The binder covered a patch of the bacterial protein TsaE where loops, strands and helices came together, mixing exposed hydrophobic side chains with charged ones. No assay stands behind this account, and every structure and effect on binding was a model's prediction.

Target sequence: MIVFKQSLKISKEIYKSNSPSQTQKIAAGLAAKIKSGVIALTGSLGAGKTTFTQGFAKGLGITEKVASPTFMLIRQHPIPKLEKNLYHIDLYRLEDPIDIKSLGIEEIINNPENLSLIEWAEKIKDQLPQNTIFVNIKIIAGEKRVIEVESGLV

Starting binder sequence: SEVSRRNQAILAEGRKTLAALQKLVFAMHGKDDRLSEFLERLADRFMEGYLEFKKRVREFEARERAQ

The two are predicted to dock like this:
Amino acid sequence: MIVFKQSLKISKEIYKSNSPSQTQKIAAGLAAKIKSGVIALTGSLGAGKTTFTQGFAKGLGITEKVASPTFMLIRQHPIPKLEKNLYHIDLYRLEDPIDIKSLGIEEIINNPENLSLIEWAEKIKDQLPQNTIFVNIKIIAGEKRVIEVESGLV
Amino acid sequence: SEVSRRNQAILAEGRKTLAALQKLVFAMHGKDDRLSEFLERLADRFMEGYLEFKKRVREFEARERAQ
Repeated sequence: MIVFKQSLKISKEIYKSNSPSQTQKIAAGLAAKIKSGVIALTGSLGAGKTTFTQGFAKGLGITEKVASPTFMLIRQHPIPKLEKNLYHIDLYRLEDPIDIKSLGIEEIINNPENLSLIEWAEKIKDQLPQNTIFVNIKIIAGEKRVIEVESGLV
Repeated sequence: SEVSRRNQAILAEGRKTLAALQKLVFAMHGKDDRLSEFLERLADRFMEGYLEFKKRVREFEARERAQ
């Protein structure tokens, strides 16, 4: 009998967006597929991470207003049909690893039942679970963006 | 220095306070949404002050090293 070793496939999907509305539609489409785990948003200031977050939240059926937290405070948004929360984490203002550790983010992101969306996630890259979905938003020109979605498990 | 040790102790207490505020926000979420929202705003203001103080500590320590 010959035993074939199956390798894990890393899925990478590339989306083009010409507007904030298209960015939100792409995010809502991902929300239909992803009900738990960590979504790590990366990209430069003004790339559209908060716009993506708003679209993702809308795709989950979240009715309350979603804005990026002004400071490191973690926000919870009830997801109507799943009886759990979306954890929205924005690390923009945090520069020091000791501050990030003090706030218990590891406890949230390491619970596999939680659904977390992290803006500026490169600041905690070493703490992210292995099955984290990475969403990188690149500015092309004007309102045009390229959104790259990469996951280690299918 | 004594000033540097005091400043680091204040920063450590600040981090403990932020962690406690976050726990209160989580505990009140879904139970008392007005209180939870108030606590979130309080935590945001405290974090702003904490980060500003941390910036001033770094500036003080940089000036001390230059002397």

The binder had 67 residues, so every residue mentioned with a higher number belonged to the target. The binder's first helix lay against the target's I74, Q76, I98 and S102, while its second ran past F71, R75, D96 and D99. Each variant was built on the current lead, initially the starting design, and compared with it.

The first replacement was L51W, in the second helix, where leucine rested against the target's F71 and L94. The prediction was essentially unchanged, and the starting design stayed the lead. Tryptophan lay against D99 instead, suggesting that one contact had simply been traded for another.

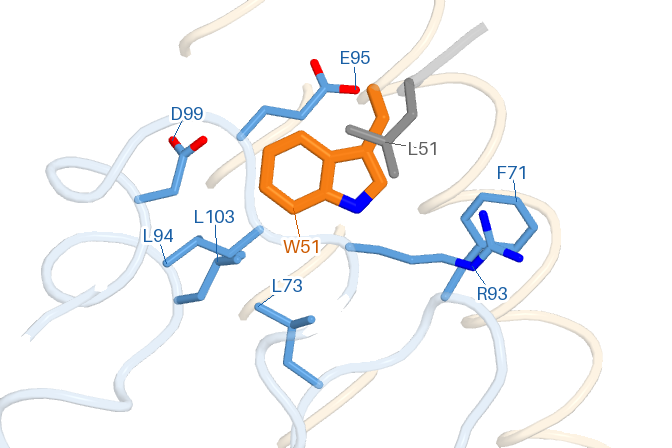
L51W near the target's F71, L94 and D99, with the old side chain gray, the new one orange and target residues blue. Only one of the repeated predictions is pictured each time, with dashes for its possible hydrogen bonds; the discussion ignores those that don't recur across predictions.

In H29Q+S36K, the original loop histidine touched the target's Q76 and P78, while the serine in the second helix made no lasting contact. This variant came out ahead in the prediction and became the current lead. Glutamine kept both contacts and added a hydrogen bond to N85, and lysine reached the backbone of Q76. These flexible polar side chains probably suited the strands' exposed bonding groups, though neither could be credited alone.

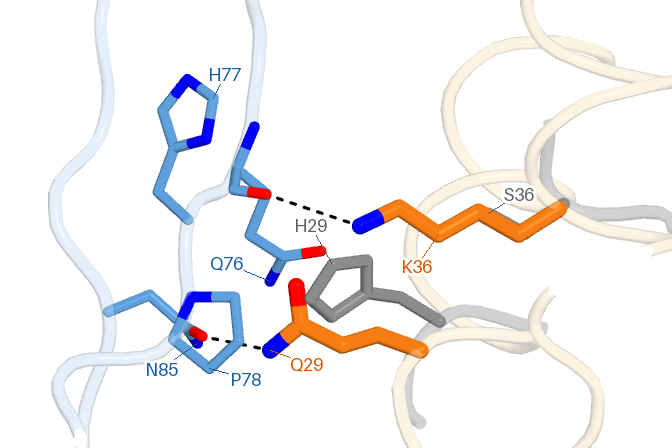
H29Q+S36K beside the target's Q76, P78 and N85.

D44E lengthened a second-helix aspartate that formed a hydrogen bond with the target's T70 and a salt bridge with R75. The model found binding about as likely as before, so the lead stood. Glutamate kept the salt bridge and exchanged the T70 bond for contact with F71 and M72, apparently an even trade.

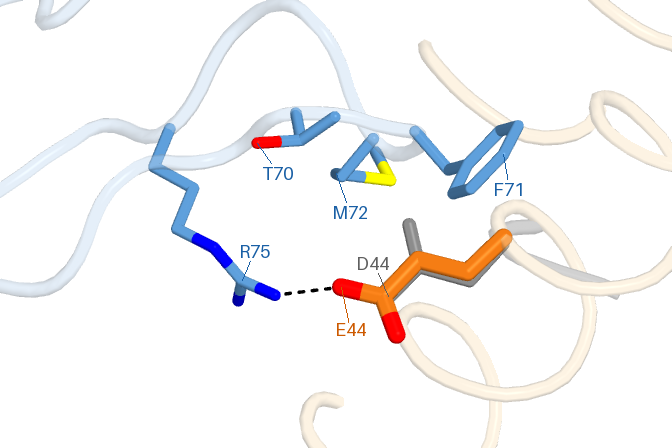
D44E with the target's T70, F71, M72 and R75.

A43L enlarged the neighboring alanine, which had no consistent contact in the current lead. The variant was more likely to bind, by the model, and was carried forward. Leucine settled against the target's M72, plausibly burying hydrophobic surface that alanine could not reach. The binder's D44 also gave up its salt bridge with R75 and gained a bond to the backbone of F71.

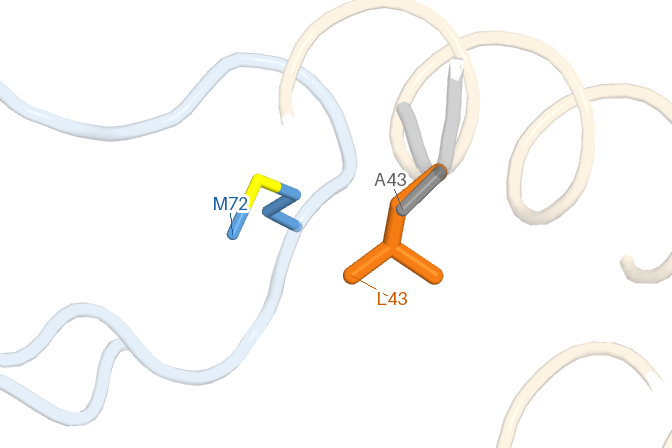
A43L next to the target's M72.

By then, the aspartate replaced in D44Y was nestled against the target's F71 and M72, hydrogen-bonding to both backbones and to T70. Tyrosine came out far behind in the prediction and was dropped. It touched F71 but made none of those bonds, and the binder's M47 and E48 lost F71 as well. Since glutamate had been tolerated earlier, this loop seemed to favor an acidic group over a bulky ring.

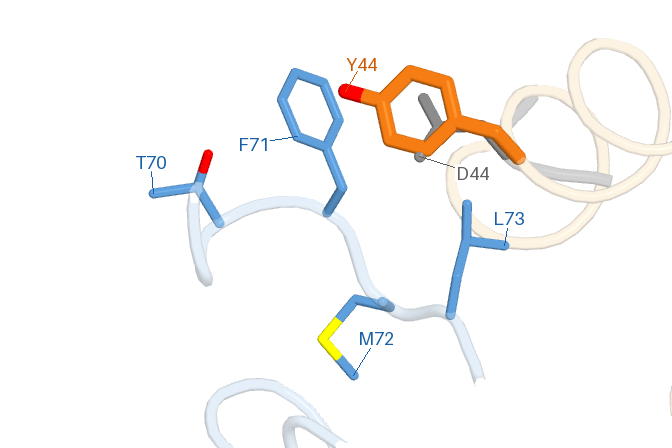
D44Y at the target loop holding T70, F71, M72 and L73.

F26L changed a first-helix phenylalanine that sat among the target's I74, Q76, Y87 and I108. By the model, binding became less likely, and phenylalanine stayed. Leucine touched only Q76, to which its backbone also formed a hydrogen bond. It was probably too small to span this largely hydrophobic patch.

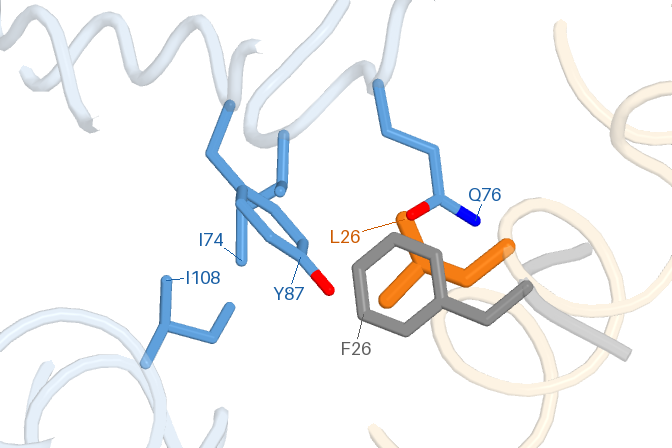
F26L among the target's I74, Q76, Y87 and I108.

K36L+R58N replaced two positive residues in the second helix: a lysine that grazed the target's Q76 and an arginine that formed salt bridges with E95 and D96. The pair fell behind in the prediction and was not kept. Neither new residue held on to the target. Losing a positive charge beside an acidic loop was a plausible cost, but its share could not be separated from that of K36L.

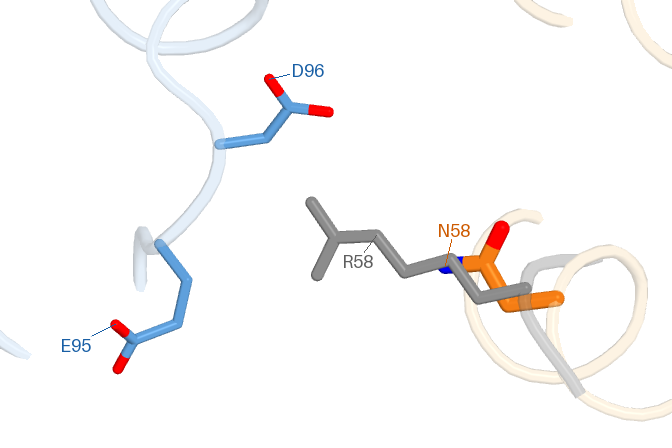
R58N near the target's E95 and D96.

E40S+L43K+L51E altered the face of the second helix. E40 had touched the target's M72 and paired with R75, L43 had also met M72, and L51 had brushed F71 and R93. The variant was much less likely to bind, by the model, and was discarded. It could not be placed reliably on the target, so its contacts were unknown. Removing a salt bridge while putting charges at hydrophobic positions may have been too much at once.

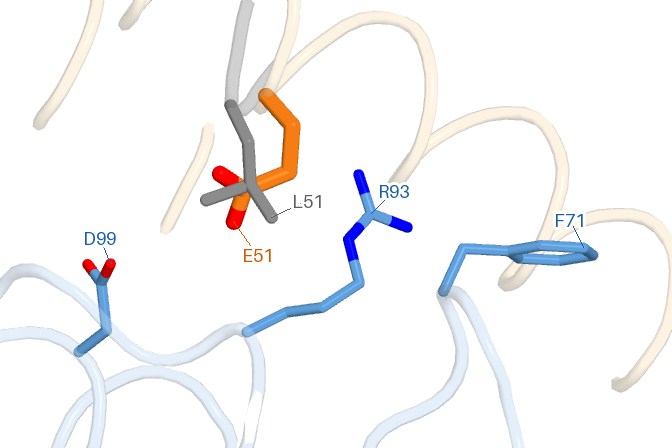
L51E with the target's F71, R93 and D99.

Tryptophan returned in A19G+L51W+E52A. Beforehand, A19 in the first helix lay at the edge of contact with the target's S102 and L103, L51 only skimmed F71 and R93, and E52 had no regular partner. The combination came out ahead in the prediction and took over as the current lead. Tryptophan now lay against F71, L73, R93 and D99 and hydrogen-bonded to the backbone of F71, while the glycine and alanine added no contacts. Its broad ring and donor nitrogen looked well suited to the site. Yet L51W alone had made no difference in the starting design, so any benefit may have depended on its companions or on the earlier replacements.

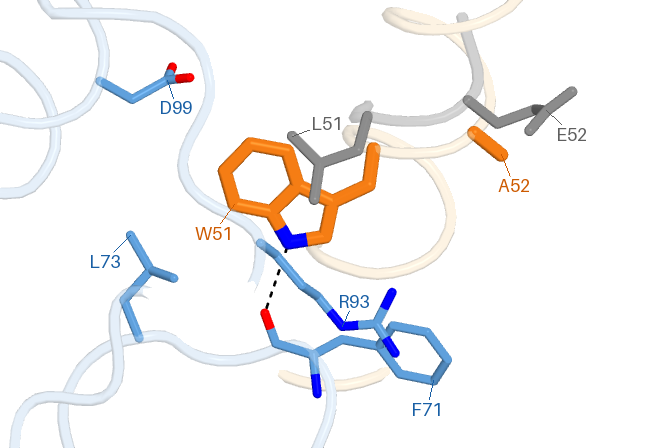
L51W+E52A near the target's F71, L73, R93 and D99.

L43T put a smaller, polar residue where leucine leaned on the target's M72. The model judged this variant less likely to bind, so leucine remained. Threonine still touched M72, but presumably covered it less well, in keeping with leucine's earlier advantage over alanine.

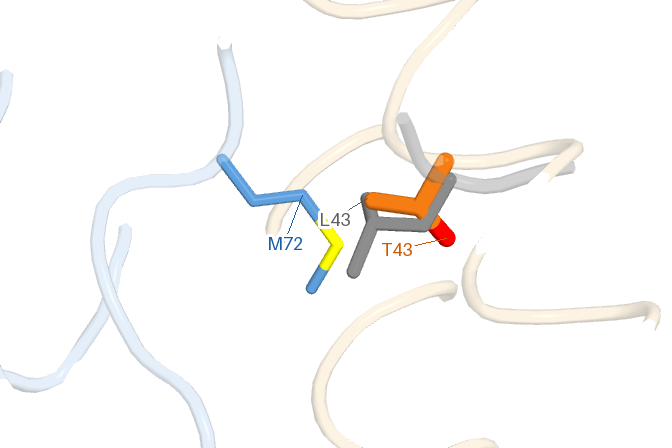
L43T beside the target's M72.

R15S+Q22F changed the first helix, where arginine lay along the target's I98 and S102 and glutamine made glancing contact with I74 and L103. In the prediction it landed far behind, leaving the lead unchanged. No dependable binding arrangement emerged. Losing arginine's reach or crowding the interface with a ring could each have been responsible.

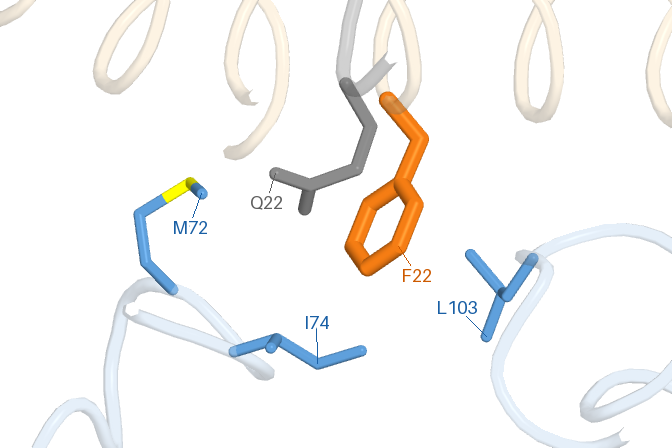
Q22F near the target's M72, I74 and L103.

E48Y replaced a second-helix glutamate that rested on the target's F71. It came out behind in the prediction and was set aside. Tyrosine still touched F71, but the binder's W51 lost its hydrogen bond to that residue's backbone, suggesting that the added ring disturbed the neighboring fit.

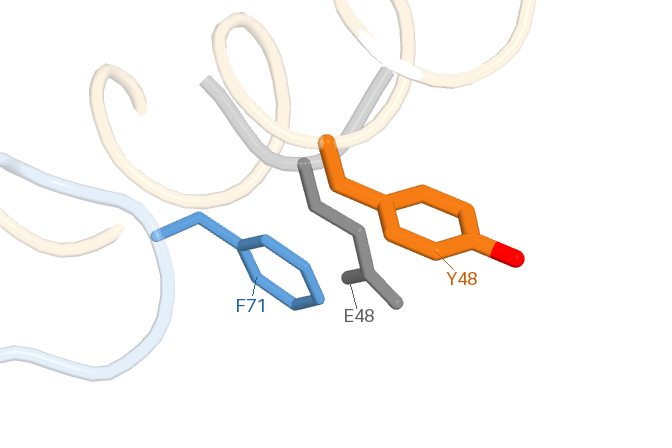
E48Y against the target's F71.

R15H+E48D shortened both the arginine beside the target's I98 and S102 and the glutamate beside F71. Binding became far less likely, by the model, and both original residues stayed. With no trustworthy placement of the binder, contacts could not explain the result. Both variants lacking R15 had fared very poorly, which hinted at its importance, although each carried another replacement.

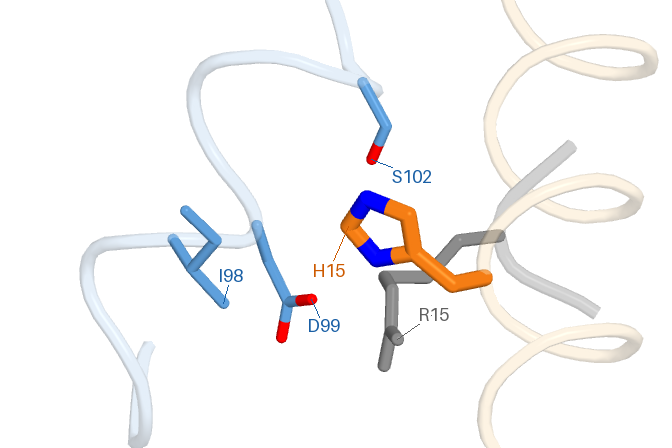
R15H with the target's I98, D99 and S102.

In L18V+F26W+K54R, the original first-helix leucine just reached the target's L103, and F26 occupied the patch of I74, Q76, Y87 and I108. K54, in the second helix, lay against D96 and formed salt bridges with it and D99. The variant trailed the current lead in the prediction and was not adopted. Valine made firmer contact with L103, and tryptophan and arginine kept their predecessors' partners. The binder's K36 and D44 lost bonds to the backbones of Q76 and M72, respectively, perhaps through a small shift that could not be assigned to any one replacement.

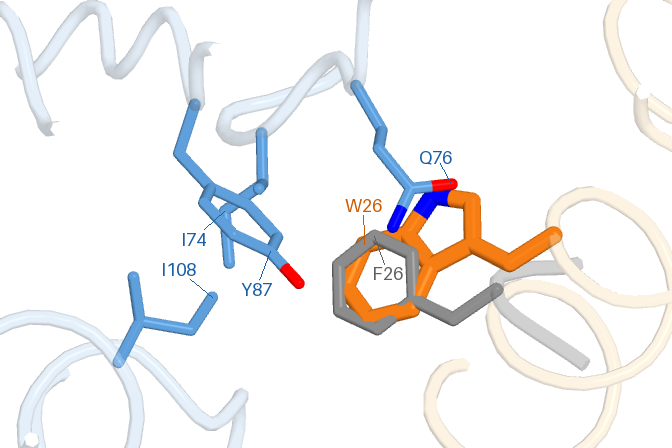
F26W among the target's I74, Q76, Y87 and I108.

L18M changed only that leucine on the fringe of the target's L103. By the model, this variant was more likely to bind, and it became the current lead. Methionine settled against L103, as did the binder's Q22, while R15 gained a salt bridge with D99 and a backbone hydrogen bond to S102. A few contacts elsewhere were lost, including the bond from D44 to T70. Valine had also reached L103, so the advantage may have come from how flexible methionine let the surrounding helix sit.

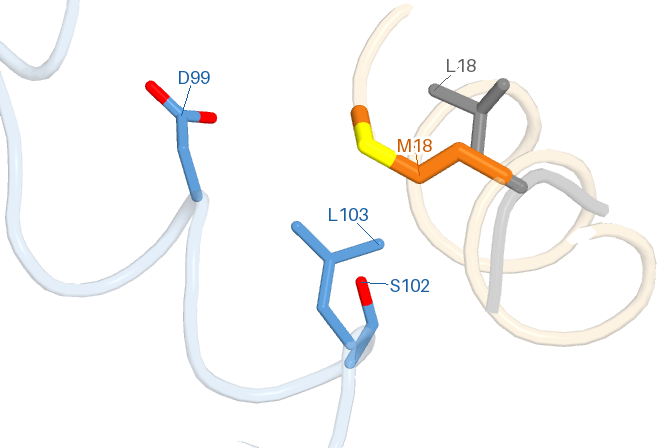
L18M near the target's D99, S102 and L103.

E13A+L42Y changed one residue in each helix, neither in sustained contact with the target. The prediction came out level, and the lead was retained. The new residues also stayed clear of the interface, which probably explained the lack of effect.

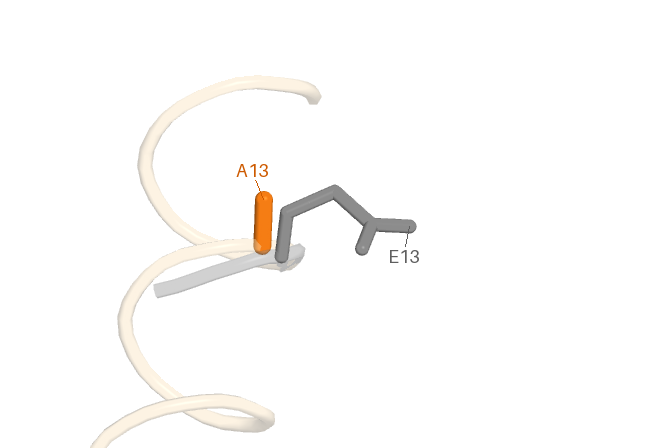
E13A, with no target residue close enough to be drawn.

The best design therefore carried L18M+A19G+H29Q+S36K+A43L+L51W+E52A. It came out far ahead of the starting design in the prediction, with a confidently modelled interface.

Final binder sequence: SEVSRRNQAILAEGRKTMGALQKLVFAMQGKDDRLKEFLERLLDRFMEGYWAFKKRVREFEARERAQ

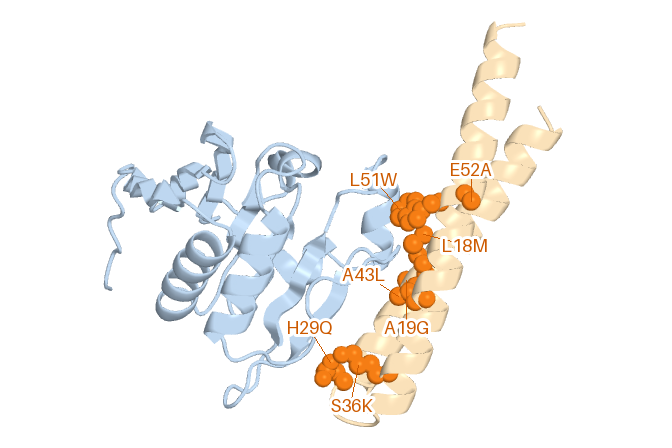
The final complex, with the target pale blue, the binder pale orange and side chains that differ from the start as orange spheres.

Overall, the predictions favored hydrophobic side chains matched to their sites: phenylalanine at binder position 26 over the target's I74, Y87 and I108, leucine at 43 against M72, and methionine at 18 against L103. Tryptophan at 51 fitted beside F71, but was favored only in combination. Around these, the best design used an acidic residue at 44 to bond to the target loop's backbone, E40 opposite R75, polar Q29 and K36 along the strands, and positive R15, K54 and R58 facing the acidic E95, D96 and D99. The predictions argued against shrinking positions 26 or 43 and against tyrosine at 44 or 48. Less directly, since the evidence came from combined replacements, they also discouraged removing R15 or R58 and putting charges at 43 and 51.